Substitutions in a nanobody against Bacillus atrophaeus lactamase

The target is a lactamase from Bacillus atrophaeus.

Target sequence: MTAKLAKEYGYPSPNPTLDVKPVMKVGNTVIEAFYPGEGHSSDNITVWLPQYNLLFGGCFIKSLDAKDLGNLSDANVEQWDESVKKVIEKYPDVKTVVPGHGNWGDESLIFHTIDLIKQHTHKKS

Starting nanobody sequence: EVQLVESGGGLVQAGGSLGLSCSASGLTFSIAEMGWYRQAPGKQREFVARINDKGDLKYADTVKGRFTISRDNAKNTVYLQMNSLKPEDTAVYYCSSIGEDWRRYWGQGTLVTVSS

In silico complex, binder last:
């Protein structure tokens, strides 16, 4: 699908905490925005499409081929793993996970992201 | 090594009830998220229920109101009480855990057959 479809679906703008409207429709597609807490940035969000069991993670979620967390200038690495846990708990039925960069996959991308966070934290200690 | 062992599966008439249990070892059970998934013949494994370390619950829409997940941390055991069973509930039921190592583990499964 092209950039035209992505624009038509309209990703929700992040709100800094509690004011994100959790559910909206774009055409016939239901979209749920979720703020799991700080991670890649203080205001990163995920987008869930329940009709497809599909999670868009953005840069908050890393692909399996990612070897590190990337740009950390806005990141809260100390809270990121707790924030990812909230995603696992909220979407136990996820089938497809799309990272910010790299190849999509299944829930293993979510666990890989946690592994990268732990590697980074362990290396600094 | 994490080990999850399900029990309680069997044959039951539609409308009946069945209780499953899953004994866990090799993990710190009190802080683990525990769950149940199922796989019917020819279908992908699907989520049924989960309970986190704080007792927060989530159910698949297809089982809400009929199934109840619970845990007993003293016995390292998670339960699935299944009421008002339907033939569509026929599946192999798998216990699942996510603990401190942030990995998902699976049991061997227990077969539940619901006859009309």
């Amino acid at each position: 699908m092209t950039a035209k479809l992505a624009k038509e679906y309209g990703y929700p703008s992040p709100n800094p905490t509690l004011d994100v409207k959790p559910v909206m429709k774009v055409g016939n597609t239901v979209i749920e925005a979720f703020y799991p807490g700080e991670g890649h940035s203080s205001d990163n969000i995920t987008v869930w499409l329940p009709q497809y069991n599909l999670l868009f993670g953005g840069c908050f979620i890393k692909s399996l081929d990612a070897k590190d967390l990337g740009n950390l200038s806005d990141a809260n690495v100390e809270q990121w793993d707790e924030s990812v846990k909230k995603v696992i708990e909220k979407y136990p039925d996820v089938k497809t996970v799309v990272p910010g960069h790299g190849n999509w996959g299944d829930e293993s991308l979510i666990f890989h992201t946690i592994d990268l966070i732990k590697q980074h934290t362990h290396k600094k200690s | 090594e994490v080990q999850l062992v399900e029990s309680g599966g069997g044959l039951v008439q539609a409308g009946g009830s069945l209780g499953l249990s899953c004994s866990a070892s090799g993990l710190t059970f009190s802080i683990a998220e525990m769950g149940w998934y199922r796989q019917a013949p020819g279908k992908q494994r699907e989520f049924v229920a989960r309970i986190n370390d704080k007792g927060d619950l989530k159910y698949a829409d297809t089982v809400k109101g009929r199934f109840t997940i619970s845990r007993d941390n003293a016995k390292n055991t998670v339960y699935l009480q299944m009421n008002s069973l339907k033939p569509e509930d026929t599946a192999v039921y798998y216990c699942s855990s996510i603990g401190e190592d942030w990995r998902r583990y699976w049991g061997q499964g227990t077969l539940v057959t619901v006859s009309s």

All structures and binding outcomes here are computed predictions, and none has been checked by experiment.

1. The first mutant introduces D53F and I98Y into the starting nanobody, the initial reference. D53 in CDR2 lies near the like-charged target E89, and I98 in CDR3 rests against target F111. The mutant is predicted to be a far worse binder than the reference and is dropped. It has no reliable placement on the target, and the effects of the two substitutions cannot be separated.

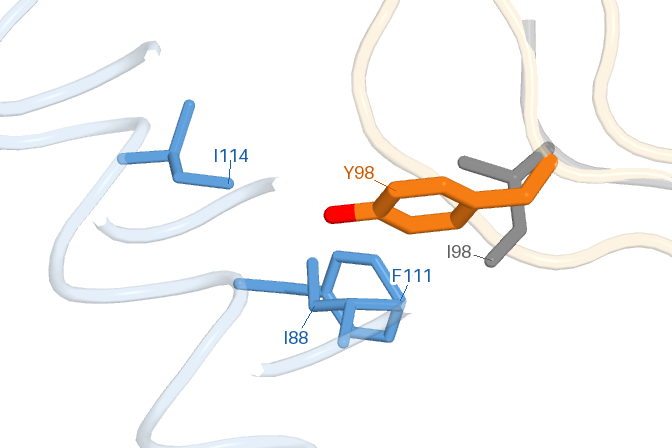
I98Y overlaid on the reference pose, with the old side chain gray, the new one orange and target I88, F111 and I114 blue. Throughout, dashed lines are the polar contacts of just the one model drawn; only those that persist from model to model count as bonds in the text.

2. K58W replaces a CDR2 lysine that lies against target P92. Its predicted effect is to weaken binding greatly, so lysine stays. The new contacts are uncertain, but a rigid indole may not fit where the flexible lysine does.

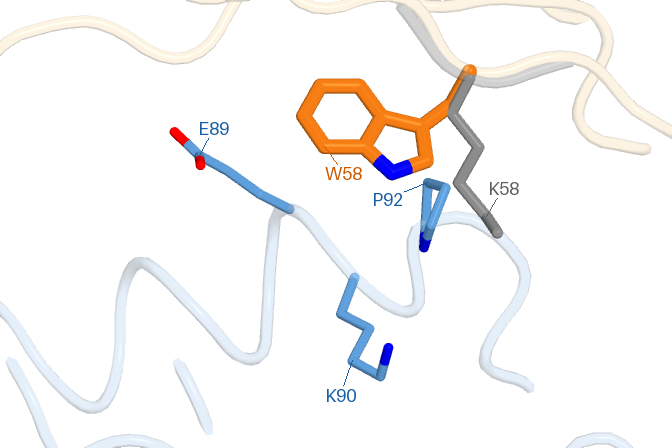
K58W overlaid on the reference pose, beside target E89, K90 and P92.

3. I98S puts a small polar residue at the contact with target F111. Predicted recognition of the target is far poorer, and isoleucine is retained. No dependable complex emerges, plausibly because serine offers the aromatic ring too little nonpolar surface.

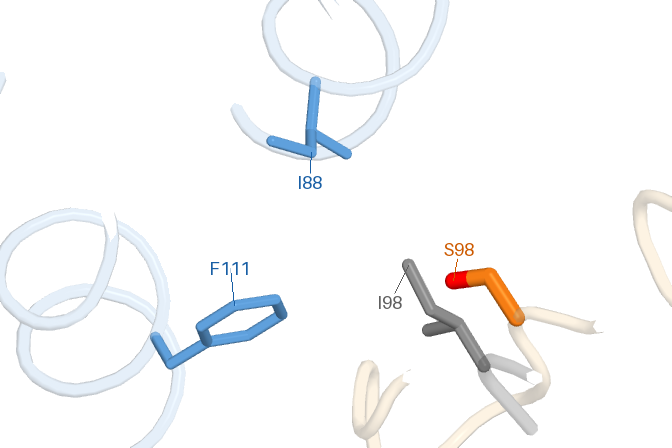
I98S with target I88 and F111.

4. W102Q replaces the CDR3 tryptophan that covers target K85, I88 and I114. This sequence is expected to bind much more loosely and is discarded. Its docking is unresolved, and glutamine probably cannot replace a broad ring over this largely hydrophobic patch.

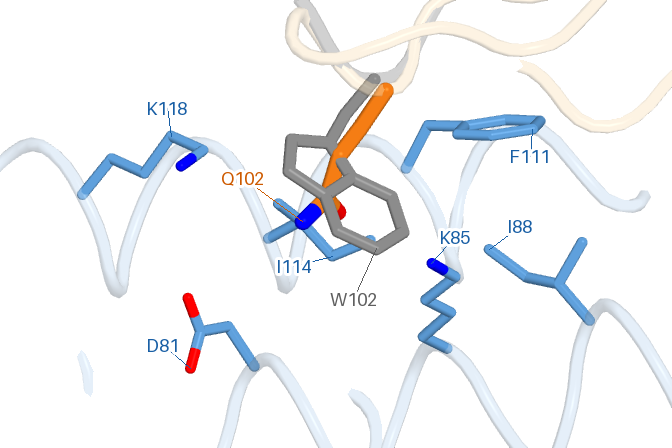
W102Q overlaid on the reference pose, near target K85, I88, F111 and I114.

5. K58P exchanges the lysine beside target P92 for proline. In the prediction, the mutant binds less strongly, leaving the reference unchanged. Its contacts cannot be assigned, but proline may both shorten the reach to target P92 and distort the nanobody backbone.

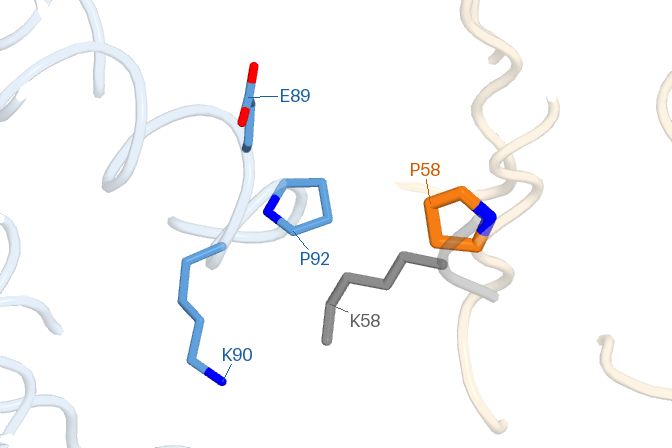
K58P with target E89, K90 and P92.

6. N52Y enlarges a CDR2 residue that only grazes target E89. Its computed binding falls far short of the reference, so asparagine stays. No clear binding mode is found, perhaps because there is too little room for a ring.

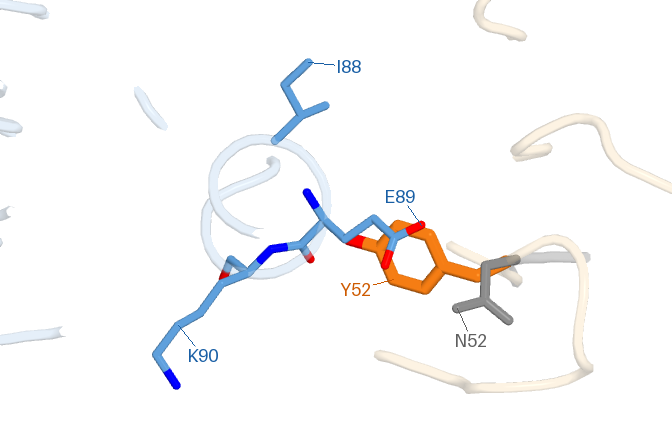
N52Y overlaid on the reference pose, beside target I88, E89 and K90.

7. R104W replaces a CDR3 arginine that forms a salt bridge with target E107 and lies against target F111. The mutant is modelled as a far worse binder and is set aside. Its orientation is uncertain. Tryptophan cannot form the charge pair, which likely matters more than any added aromatic surface.

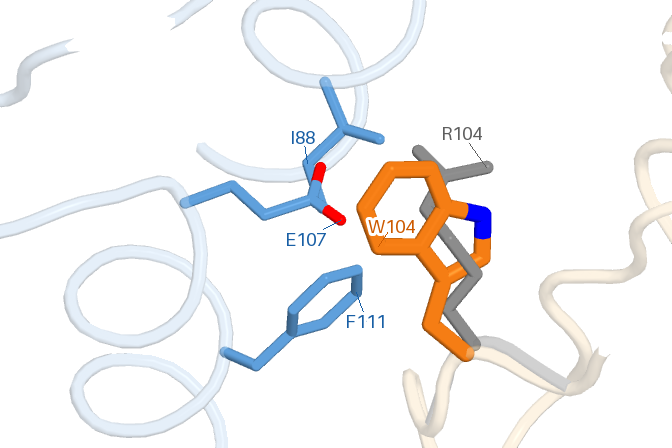
R104W overlaid on the reference pose, beside target I88, E107 and F111.

8. R50S and R104M remove two arginines. R50 in CDR2 hydrogen-bonds to the backbone of target E89 and touches target E89 and P92, while R104 meets target E107 and F111. The predicted effect is a sharp weakening of binding, and neither is kept. The complex is poorly defined, and loss of the hydrogen bond, the salt bridge or both could be responsible.

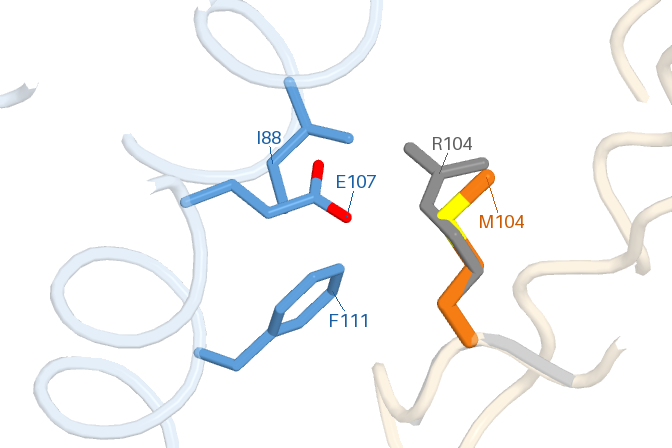
R104M overlaid on the reference pose, beside target I88, E107 and F111.

9. K58A and I98A shorten the side chains that meet target P92 and F111, respectively. Computed recognition is much poorer, and the reference stands. The nanobody takes no settled position, possibly because methyl groups cannot reach one or both partners.

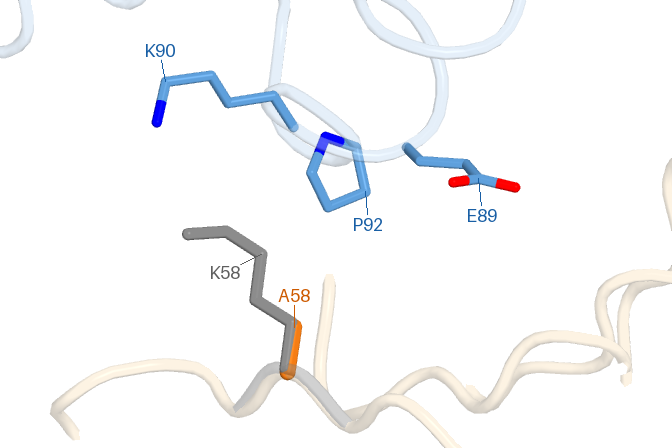
K58A overlaid on the reference pose, beside target E89, K90 and P92.

10. K58I and I98L place branched aliphatic residues at the same contacts with target P92 and F111. The sequence is predicted to bind far more loosely and is dropped. No trustworthy contacts are available to explain this. Nonpolar character alone seems insufficient, although the conservative I98L cannot be judged apart from K58I.

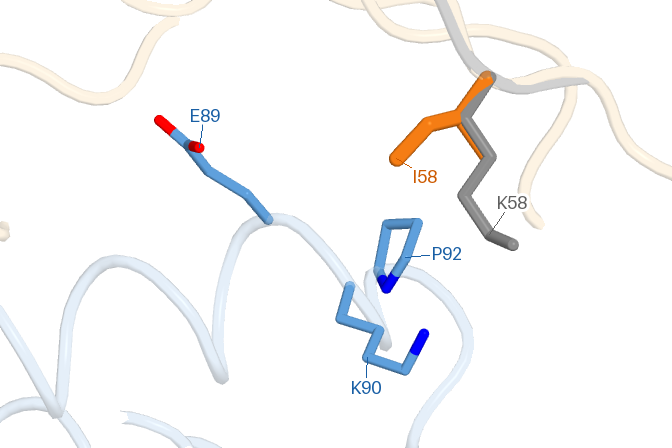
K58I overlaid on the reference pose, beside target E89, K90 and P92.

11. R50A and I98T alter the arginine at target E89 and P92 and the isoleucine at target F111. The mutant is expected to bind much less strongly, so neither carries forward. Its placement is unreliable. Alanine has no side-chain hydrogen-bond donor and threonine is more polar than isoleucine, and either could account for the decline.

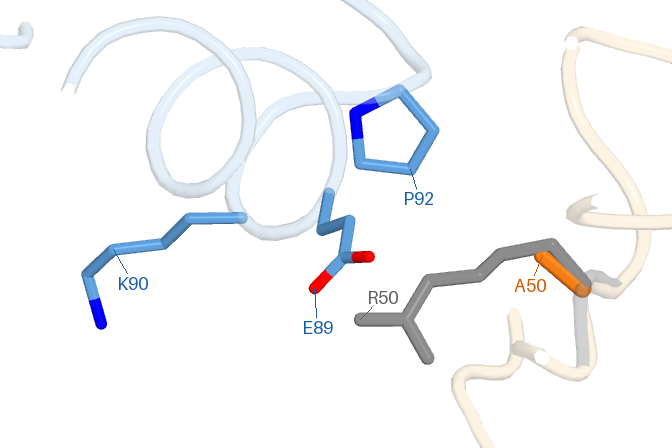
R50A overlaid on the reference pose, beside target E89, K90 and P92.

12. A32K changes a CDR1 residue with no persistent target contact, and R50Q changes the arginine bonded to the backbone of target E89. Predicted binding outperforms the reference, and this mutant becomes the new reference. Q50 keeps the hydrogen bond and the contact with target P92 but no longer lies against target E89, while K32 finds no regular partner. Elsewhere, nanobody W102 gains contact with target F111, and nanobody D53 is no longer close to target E89. The shorter glutamine may let the surfaces seat better, though neither substitution can be credited alone.

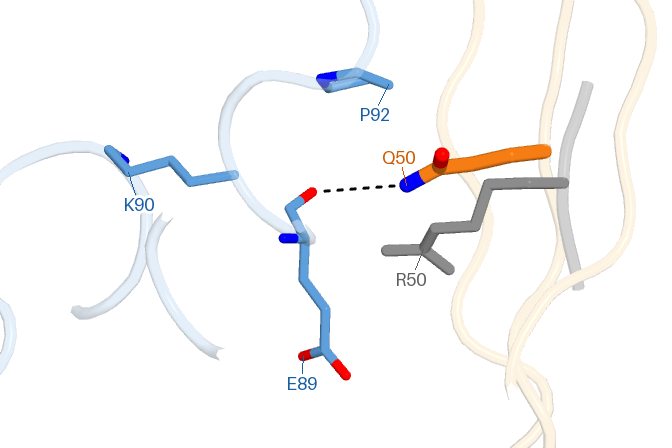
R50Q with target E89, K90 and P92.

13. W102G removes the side chain that now spans target K85, I88, F111 and I114. The modelled effect is to weaken binding severely, so tryptophan stays. No credible arrangement results, presumably because glycine leaves the patch uncovered and may loosen CDR3.

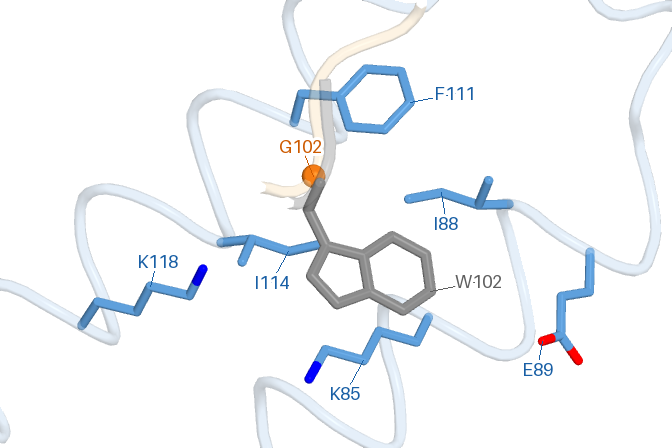
W102G overlaid on the reference pose, near target K85, I88, F111 and I114.

14. I98Y, now on its own, puts an aromatic ring at the contact with target F111. Predicted recognition is far poorer, and the reference is unchanged. The new contacts are undetermined. Together with I98S, the result suggests a site suited to a medium-sized nonpolar side chain.

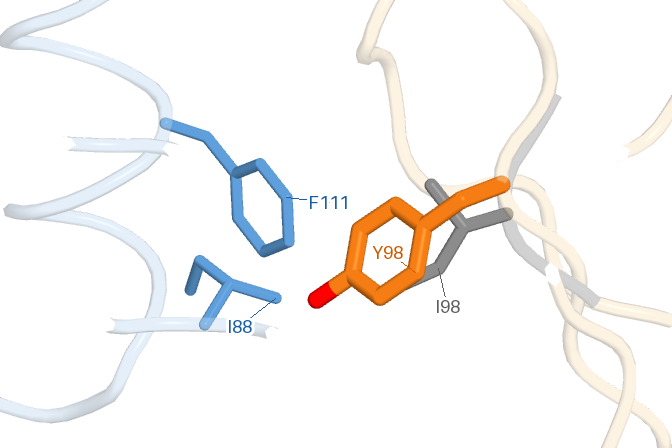
I98Y with target I88 and F111.

15. W102Q is repeated in the background carrying K32 and Q50, where the tryptophan touches target K85, I88, F111 and I114. The sequence is again computed to bind much more loosely and is discarded. It lacks a well-defined pose, and the need for a large nonpolar surface appears to hold in both backgrounds.

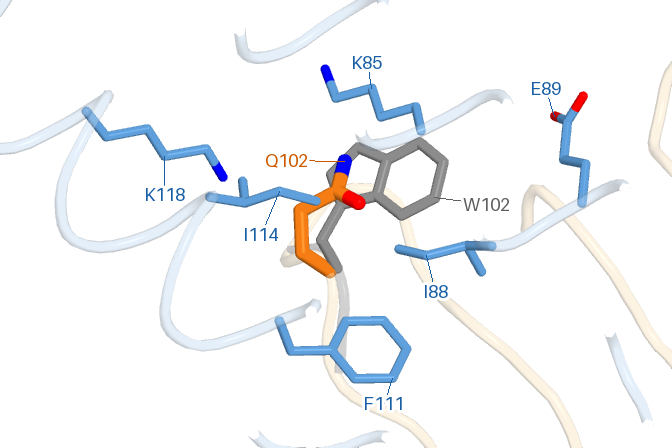
W102Q overlaid on the reference pose, near target K85, I88, F111 and I114.

16. E33Q neutralizes a CDR1 glutamate close to target E89. The mutant is predicted to bind more strongly and becomes the reference. Q33 makes only marginal contact with target E89, and nanobody Q44 loses its contact with target K95. The gain probably comes from relieving repulsion between two carboxylates while preserving side-chain size.

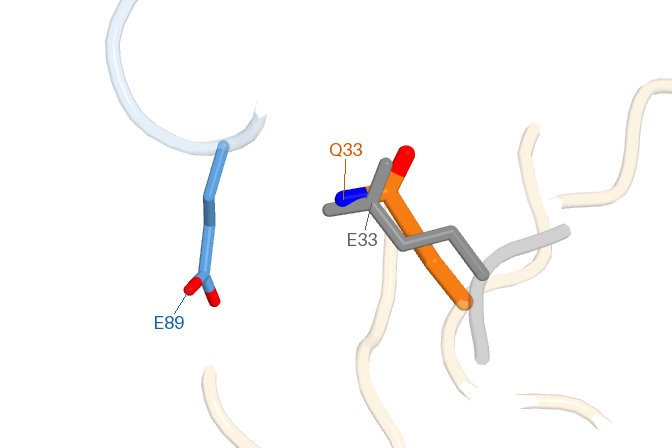
E33Q with target E89.

The best design carries A32K, E33Q and R50Q and is predicted to bind far better than the starting nanobody, with moderate confidence in its modelled interface.

Final sequence: EVQLVESGGGLVQAGGSLGLSCSASGLTFSIKQMGWYRQAPGKQREFVAQINDKGDLKYADTVKGRFTISRDNAKNTVYLQMNSLKPEDTAVYYCSSIGEDWRRYWGQGTLVTVSS

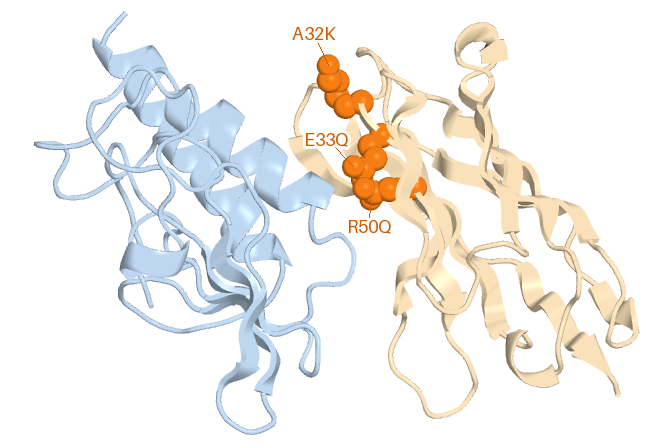
The final complex, with the target pale blue, the nanobody pale orange and the side chains that differ from the start as orange spheres.

Against the target's helices, the predictions favor a CDR3 with tryptophan at 102 over target K85, I88, F111 and I114, isoleucine at 98 against target F111, and arginine at 104 paired with target E107. Around target E89 and P92, they favor lysine at nanobody position 58 and neutral amides at 33, 50 and 52. In the final model N52 hydrogen-bonds to target E89 and Q50 to its backbone, although Q50 is only ever assessed alongside K32.

Other modelled contacts are untested by substitution. In the framework, Y37 hydrogen-bonds to the backbone of target P92, F47 lies against target P92 and D93, and the R45 backbone bonds to target K95. In CDR3, the D101 backbone bonds to target K118, and R103 forms a salt bridge with target D115 while sitting near the like-charged target K118.

The predictions argue against an acidic residue at nanobody position 33, bulky aromatics at 52, 58, 98 or 104, proline at 58, and small or polar replacements at 98 or 102. Overall, they favor preserving the hydrophobic contacts of CDR3 while presenting uncharged, hydrogen-bonding side chains to target E89.